# Minibinder variants against an HTH cro/C1-type domain-containing protein

Target sequence: MSRTAMNPAKAALTKSLRREAGRWLKSAREAAGLTQAELAERMGLRYYTFVSQVENGLGRVPIETQAIWARTLGLDPGPFARTLLRYYEPELHRLLFEDGVDAGDAPLAAQA

Starting binder sequence: QDIELDADEEIVWRQFRKMLRRFRRELARTGSAAARADVLEVKREFLAMFADNPKLVELFERA

Predicted starting complex, target first:
């Protein structure tokens, strides 16, 4: 709840990462050879402008639809969702999958 | 009116209102189950896509 009450720096980062996710999704759609309308139609999206909104960084792909997006783009849902997590929830992605964020005491230092 | 939106939020808000108004006009014209579903689903889908923006959520819910 309080995570959406924002300081300006966090708001700007969220927008920047949302735009990066949008560019990544656009590239994936283009690699699949699909227009925005074709992608939306294949996913059964009622309002195909949602693809444009996501690609322009205005919104995010809801978690409950990420598997449909991935499969329609010819991608594996697991890696697809993990990539979106990096953009949408970077702190969680870091905690789950990345080394060294809080690792001032990383194993390398311990080895010394 | 009393919720300040940035430029990106304004774009989303205008798109939502345009779609909702269009679907409500179609519902008023036809009374069809399909038109009724469109009105309900446009709110649901925008709420899902913008769930992490409390200003937009409040506006969508009030509309």

All structures and outcomes here come from computed models of the complex, not from measurements.

## Round 1

In the starting design, binder loop residue D52 forms a salt bridge with target R18. What does D to N at position 52 do?

Result: The mutation is predicted to be tolerated, and the starting design remains the current lead. N52 rests against target R60. Among several shifts in contacts, binder D8 picks up a salt bridge to R18, which may offset the lost one.

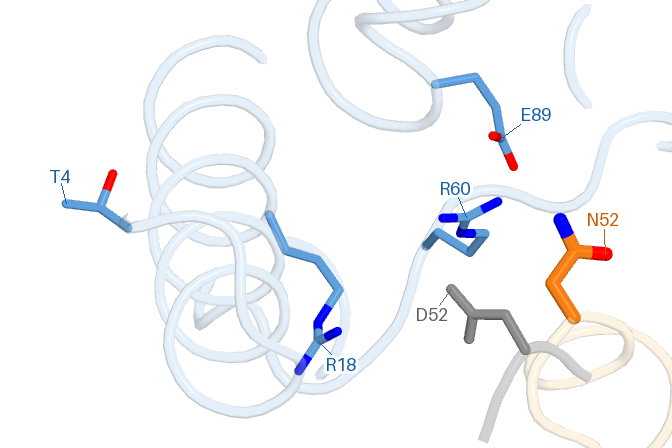
D to N at binder position 52, with the old side chain gray, the new one orange, and target T4, R18, R60 and E89 blue. Dashes in these pictures mark polar contacts in a single prediction; the description keeps to bonds found in a majority of the models.

## Round 2

What if the same aspartate, paired with target R18, undergoes D to P at position 52?

Result: This variant ranks lower, so D52 stays. It cannot be placed reliably on the target, which leaves its contacts uncertain. Proline may restrict the loop in a way that aspartate and asparagine do not.

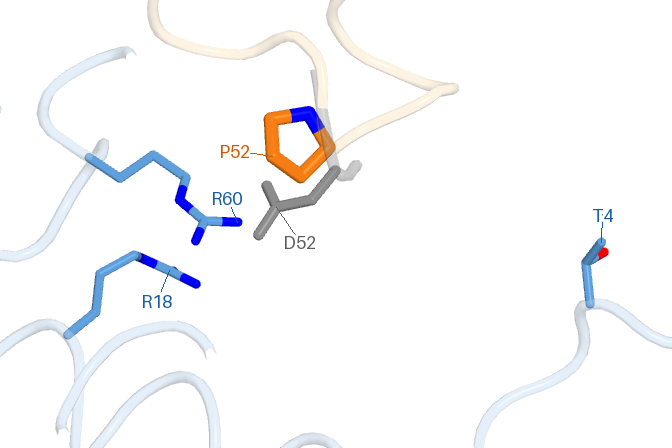
D to P at binder position 52, with target T4, R18 and R60.

## Round 3

F23, in the binder's first helix, lies against target Y47. How does F to D at position 23 fare?

Result: It ranks far higher and becomes the current lead. D23 forms a salt bridge with target R46 and a hydrogen bond to Y47, while binder D38 gains packing against R46. A carboxylate probably suits this spot because it can engage both the arginine's charge and the tyrosine's hydroxyl.

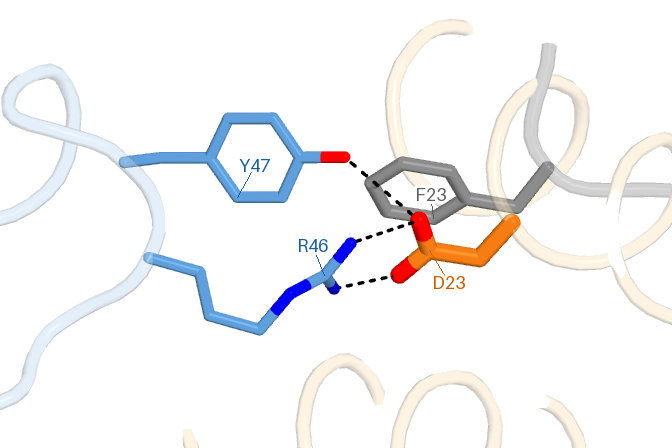
F to D at binder position 23, with target R46 and Y47.

## Round 4

Binder D23 now makes polar contacts with target R46 and Y47. What follows from D to M at position 23?

Result: The mutation is predicted to be severely damaging, and D23 is kept. Methionine touches Y47 but makes neither the salt bridge nor the hydrogen bond. As with phenylalanine, nonpolar contact seems a poor substitute for them.

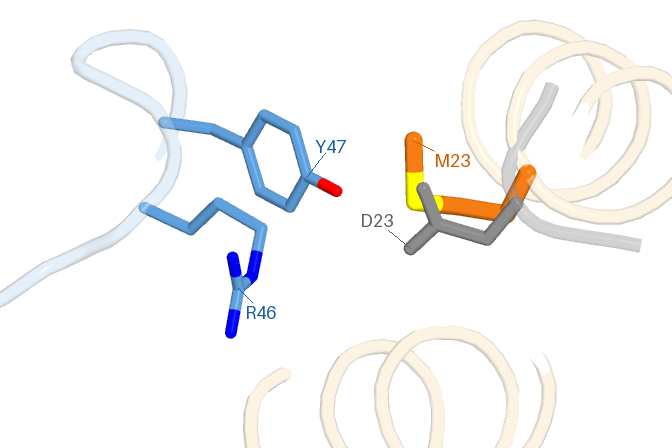
D to M at binder position 23, with target R46 and Y47.

## Round 5

Binder loop residue A51 has no consistent contact with the target. Does A to Q at position 51 matter?

Result: The design ranks lower, and alanine stays. Glutamine finds no steady partner either, and binder P54 loses its contact with target R3. The contacts offer no clear explanation.

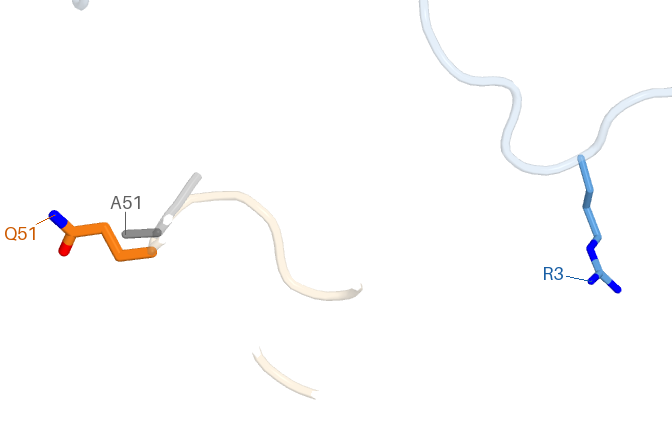
A to Q at binder position 51, with target R3.

## Round 6

D38, in the binder's second helix, lies against target R46 and forms a salt bridge with it. What comes of D to Q at position 38?

Result: The ranking is essentially unchanged, and the current lead stands. Q38 only grazes R46. This salt bridge may be dispensable because binder D23 already pairs with the same arginine.

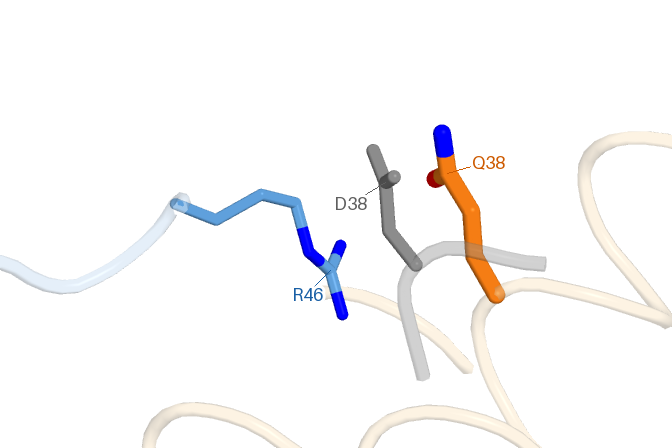
D to Q at binder position 38, with target R46.

## Round 7

Near the end of the binder's second helix, A48 sits against target P62. How does A to Y at position 48 compare?

Result: It ranks far lower and is set aside. The model gives no dependable binding arrangement, so any explanation is tentative, but a rigid aromatic ring may be hard to fit beside P62.

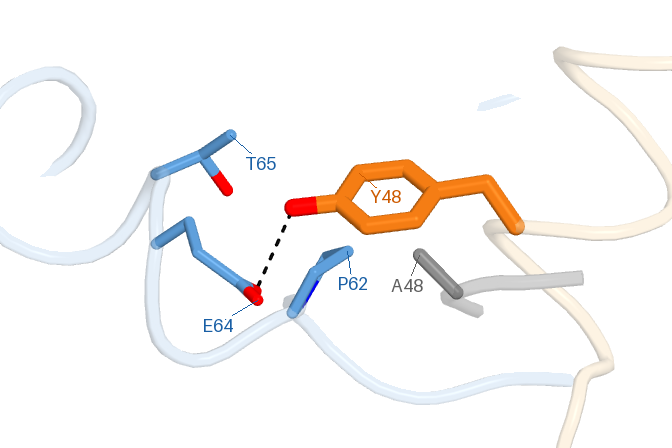
A to Y at binder position 48, with target P62, E64 and T65.

## Round 8

In the current lead, E41 on the second helix makes no lasting target contact. What is the effect of E to Q at position 41?

Result: The mutation is predicted to be strongly advantageous and is carried forward. Q41 hydrogen-bonds to the backbone of target G44 and lies against R46, while binder D23, V42 and E45 gain packing along the same target loop. The likely reason is that an amide can donate a hydrogen bond to a backbone carbonyl, which a carboxylate cannot.

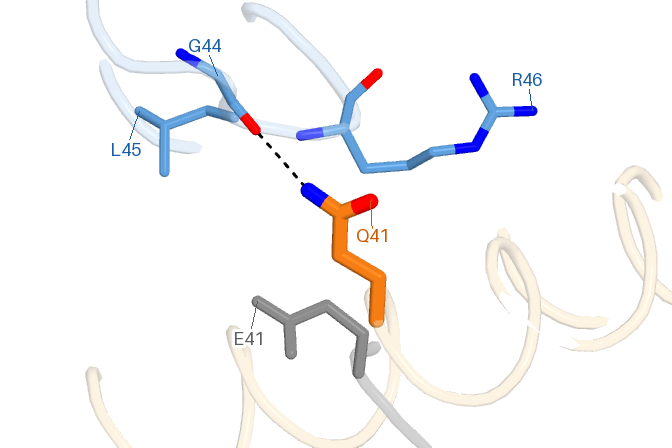
E to Q at binder position 41, with target G44, L45 and R46.

## Round 9

Binder A48 still touches target P62. What happens with A to R at position 48?

Result: Arginine is predicted to be tolerated, though it is not adopted. It keeps the contact with P62 and adds no other. Its flexible chain can probably bend away from the interface, so size alone does not seem to decide what fits here.

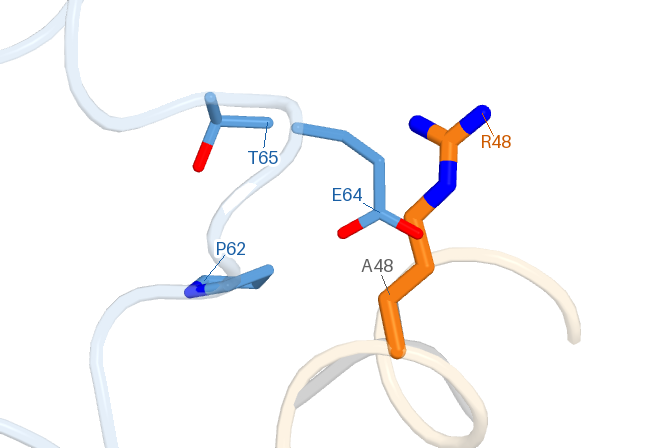
A to R at binder position 48, with target P62, E64 and T65.

## Round 10

M49, on the binder's second helix, nestles against target F50, V54 and G59, and its backbone hydrogen-bonds to that of target R60. What does M to W at position 49 bring?

Result: The variant ranks lower, so methionine stays. Tryptophan keeps target F50 and V54 and reaches L45, P62 and W69, but gives up G59 and the R60 bond. Binder V42, F46 and A48 also lose contacts, suggesting that the large ring unseats the helix.

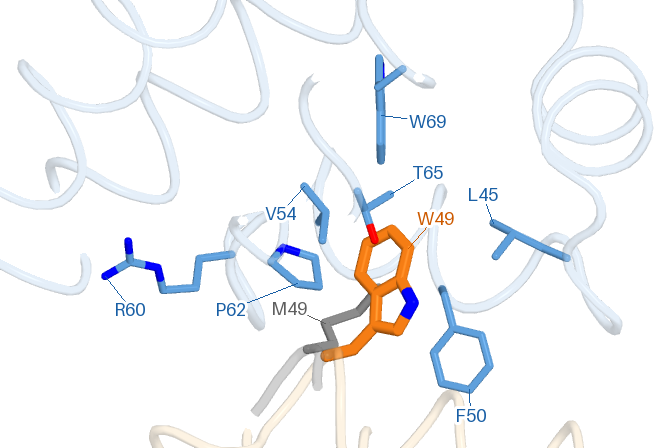
M to W at binder position 49, with target L45, F50, V54, R60, P62 and W69.

## Round 11

E45, on the binder's second helix, lies across target L45 and F50 and hydrogen-bonds to the backbone of target R46. How does E to D at position 45 turn out?

Result: It is predicted to be highly damaging and is dropped. D45 retains only the contact with target F50, and binder Q41 loses its bond to target G44. The charge is the same, so glutamate's extra reach is probably what matters.

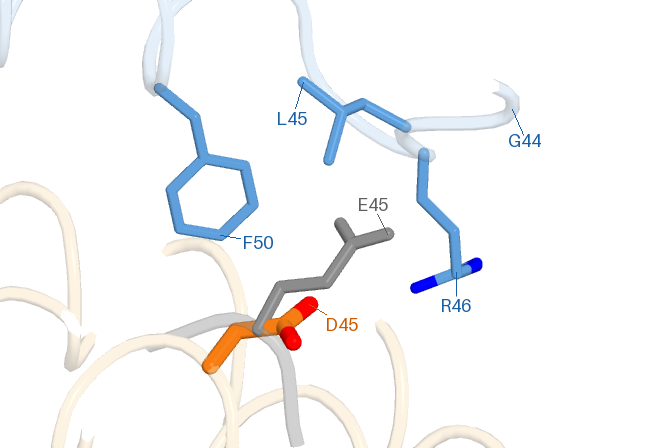
E to D at binder position 45, with target G44, L45, R46 and F50.

## Round 12

The methyl group of binder A48 meets target P62. Where does A to F at position 48 rank?

Result: It ranks far lower than the current lead, which keeps alanine. F48 touches target P62, E64 and T65, but binder Q41 loses its bond to target G44, and binder R22 comes close to the like-charged target R46. Accommodating the ring may shift the binder at the expense of these distant interactions.

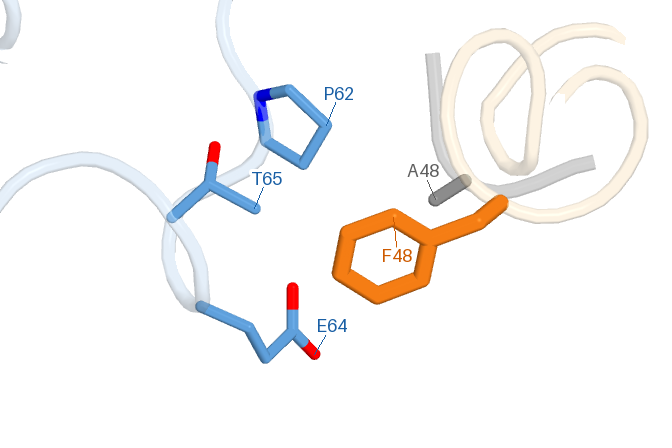
A to F at binder position 48, with target P62, E64 and T65.

## Round 13

Binder D23 pairs with target R46 and both touches and hydrogen-bonds to target Y47. What does D to P at position 23 do?

Result: The design ranks much lower, and D23 is retained. Proline only brushes Y47, and binder R22 and Q41 lose their contacts with that target loop. Besides removing the carboxylate, proline may distort the first helix.

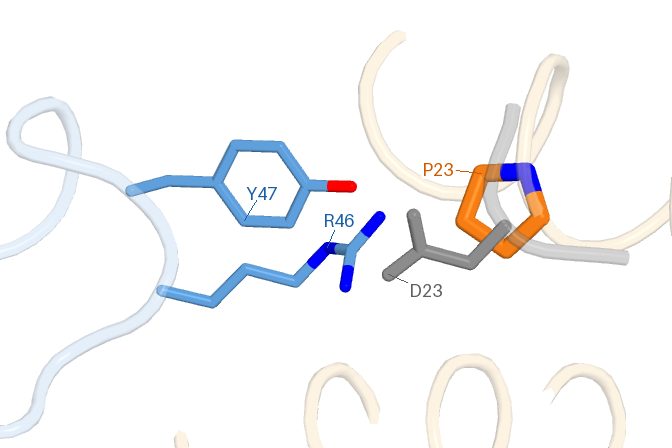
D to P at binder position 23, with target R46 and Y47.

## Round 14

F46, in the binder's second helix, rests on target F50 and Q53. What is the outcome of F to G at position 46?

Result: This variant ranks higher and becomes the current lead. G46 hardly meets target F50, but binder M19 now reaches that ring, and binder Q15 contacts target T49. Removing the bulky side chain may let the first helix settle closer, outweighing glycine's usual cost in a helix.

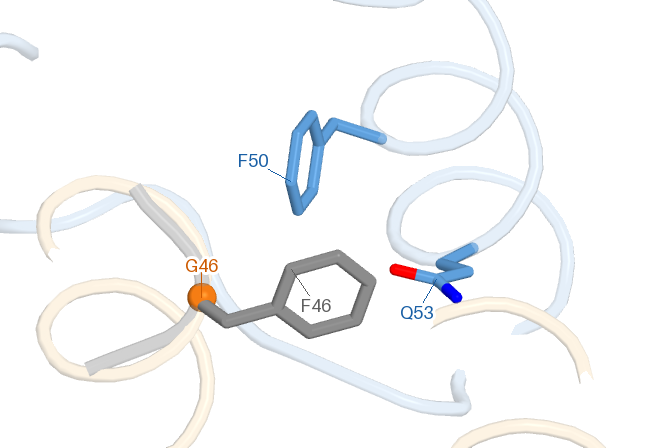
F to G at binder position 46, with target F50 and Q53.

## Round 15

The binder's own F50, at the end of its second helix, covers target Q53, L58 and G59. How does F to L at position 50 fare?

Result: Leucine is predicted to be damaging and is not kept. It makes only glancing contact with L58 and G59 and none with Q53. A side chain with neither a flat ring nor a polar group may be a poor match for this partly polar patch.

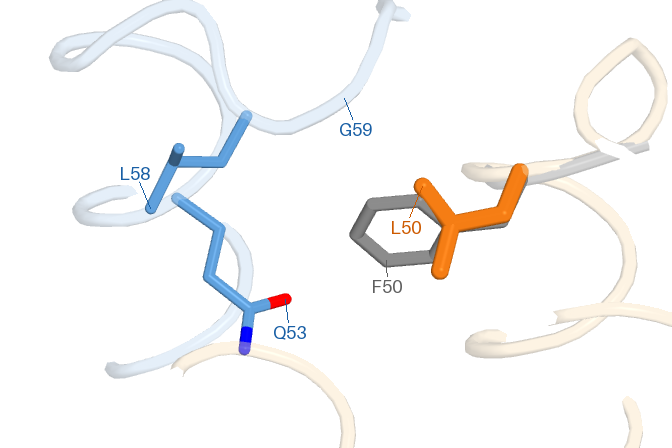
F to L at binder position 50, with target Q53, L58 and G59.

## Round 16

V12, in the binder's first helix, touches target L58. What changes with V to I at position 12?

Result: The two rank about level, so valine stays. Isoleucine makes the same nonpolar contact, and its extra carbon apparently adds little. The backbone bond between binder M49 and target R60 disappears without evident cost.

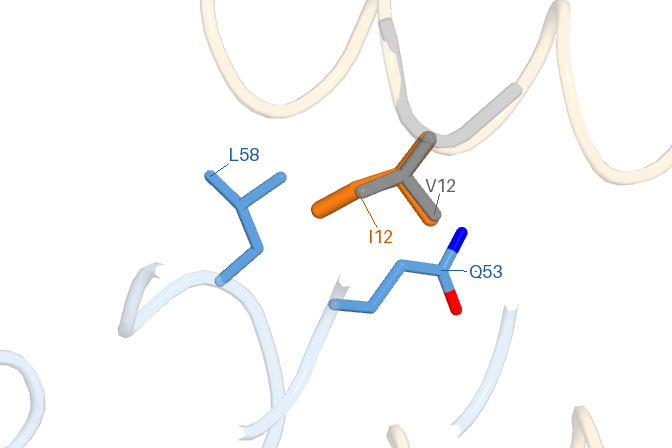
V to I at binder position 12, with target Q53 and L58.

## Round 17

With binder F50 lying against target Q53, L58 and G59, what comes of F to H at position 50?

Result: Histidine is predicted to be tolerated, leaving the current lead in place. H50 hydrogen-bonds to Q53 and to the backbone of L58. These polar contacts plausibly compensate for the lost packing.

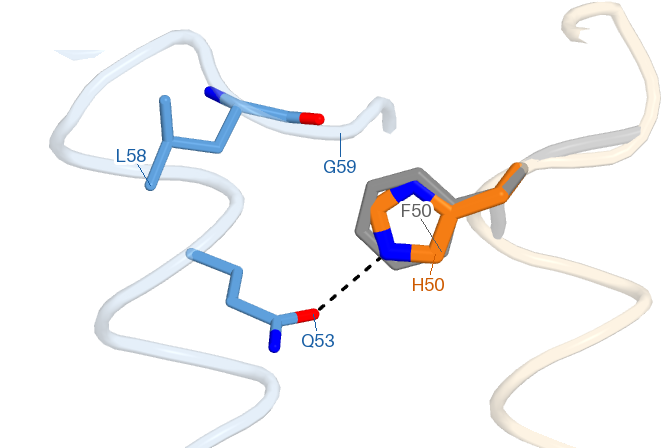
F to H at binder position 50, with target Q53, L58 and G59.

## Round 18

Binder M49 still contacts target F50, V54, G59 and the R60 backbone. How does M to W at position 49 behave now that the binder carries G46?

Result: Once more it ranks lower, and M49 is kept. Tryptophan spreads over target L45, F50, V54, P62, T65 and W69 but loses G59 and R60, while binder A48 leaves target P62. The ring seems to displace its neighbors even with glycine nearby.

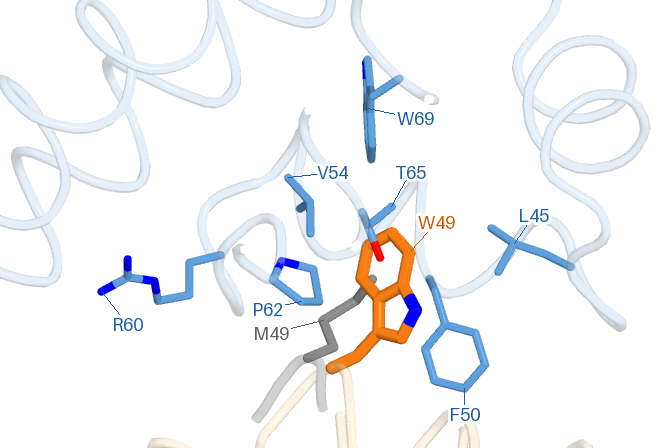
M to W at binder position 49, with target L45, F50, V54, R60, P62, T65 and W69.

## Round 19

Binder F50 remains in contact with target Q53, L58 and G59. What is the effect of F to N at position 50?

Result: The ranking barely moves, and phenylalanine stays. N50 only skims L58 and G59, much as leucine does, so the contacts do not explain why asparagine fares better. Its polarity may suit a partly exposed site.

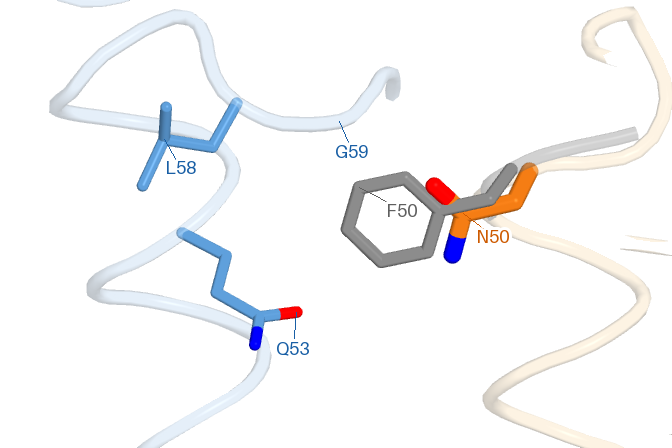
F to N at binder position 50, with target Q53, L58 and G59.

## What does this target want from a binder?

The best design ranks far higher than the start and has a confidently predicted interface. It combines F to D at position 23, E to Q at position 41 and F to G at position 46.

Final binder sequence: QDIELDADEEIVWRQFRKMLRRDRRELARTGSAAARADVLQVKREGLAMFADNPKLVELFERA

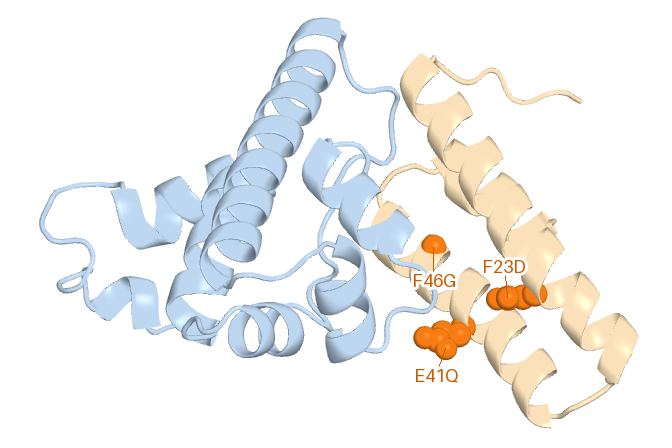
The final complex, with the target pale blue, the binder pale orange and the side chains that differ from the start as orange spheres.

Above all, the predictions favor well-placed polar groups facing the target loop from G44 to Y47. On the binder, these are an aspartate at 23 for target R46 and Y47, a glutamine at 41 for the G44 backbone, and a glutamate at 45, long enough to reach the R46 backbone. The charges at binder positions 38 and 52 appear less important, since each can give way to an amide.

Around target F50, the models favor moderate bulk: methionine at binder position 49 and glycine at 46, which seems to make room for binder M19. Position 48 accepts alanine or arginine, position 50 phenylalanine, histidine or asparagine, and position 12 valine or isoleucine.

The predictions argue against nonpolar residues at binder position 23, aspartate at 45, aromatic rings at 48, tryptophan at 49, leucine at 50, glutamine at 51 and proline at 23 or 52. They favor preserving the existing fit over touching more of the target with a large ring.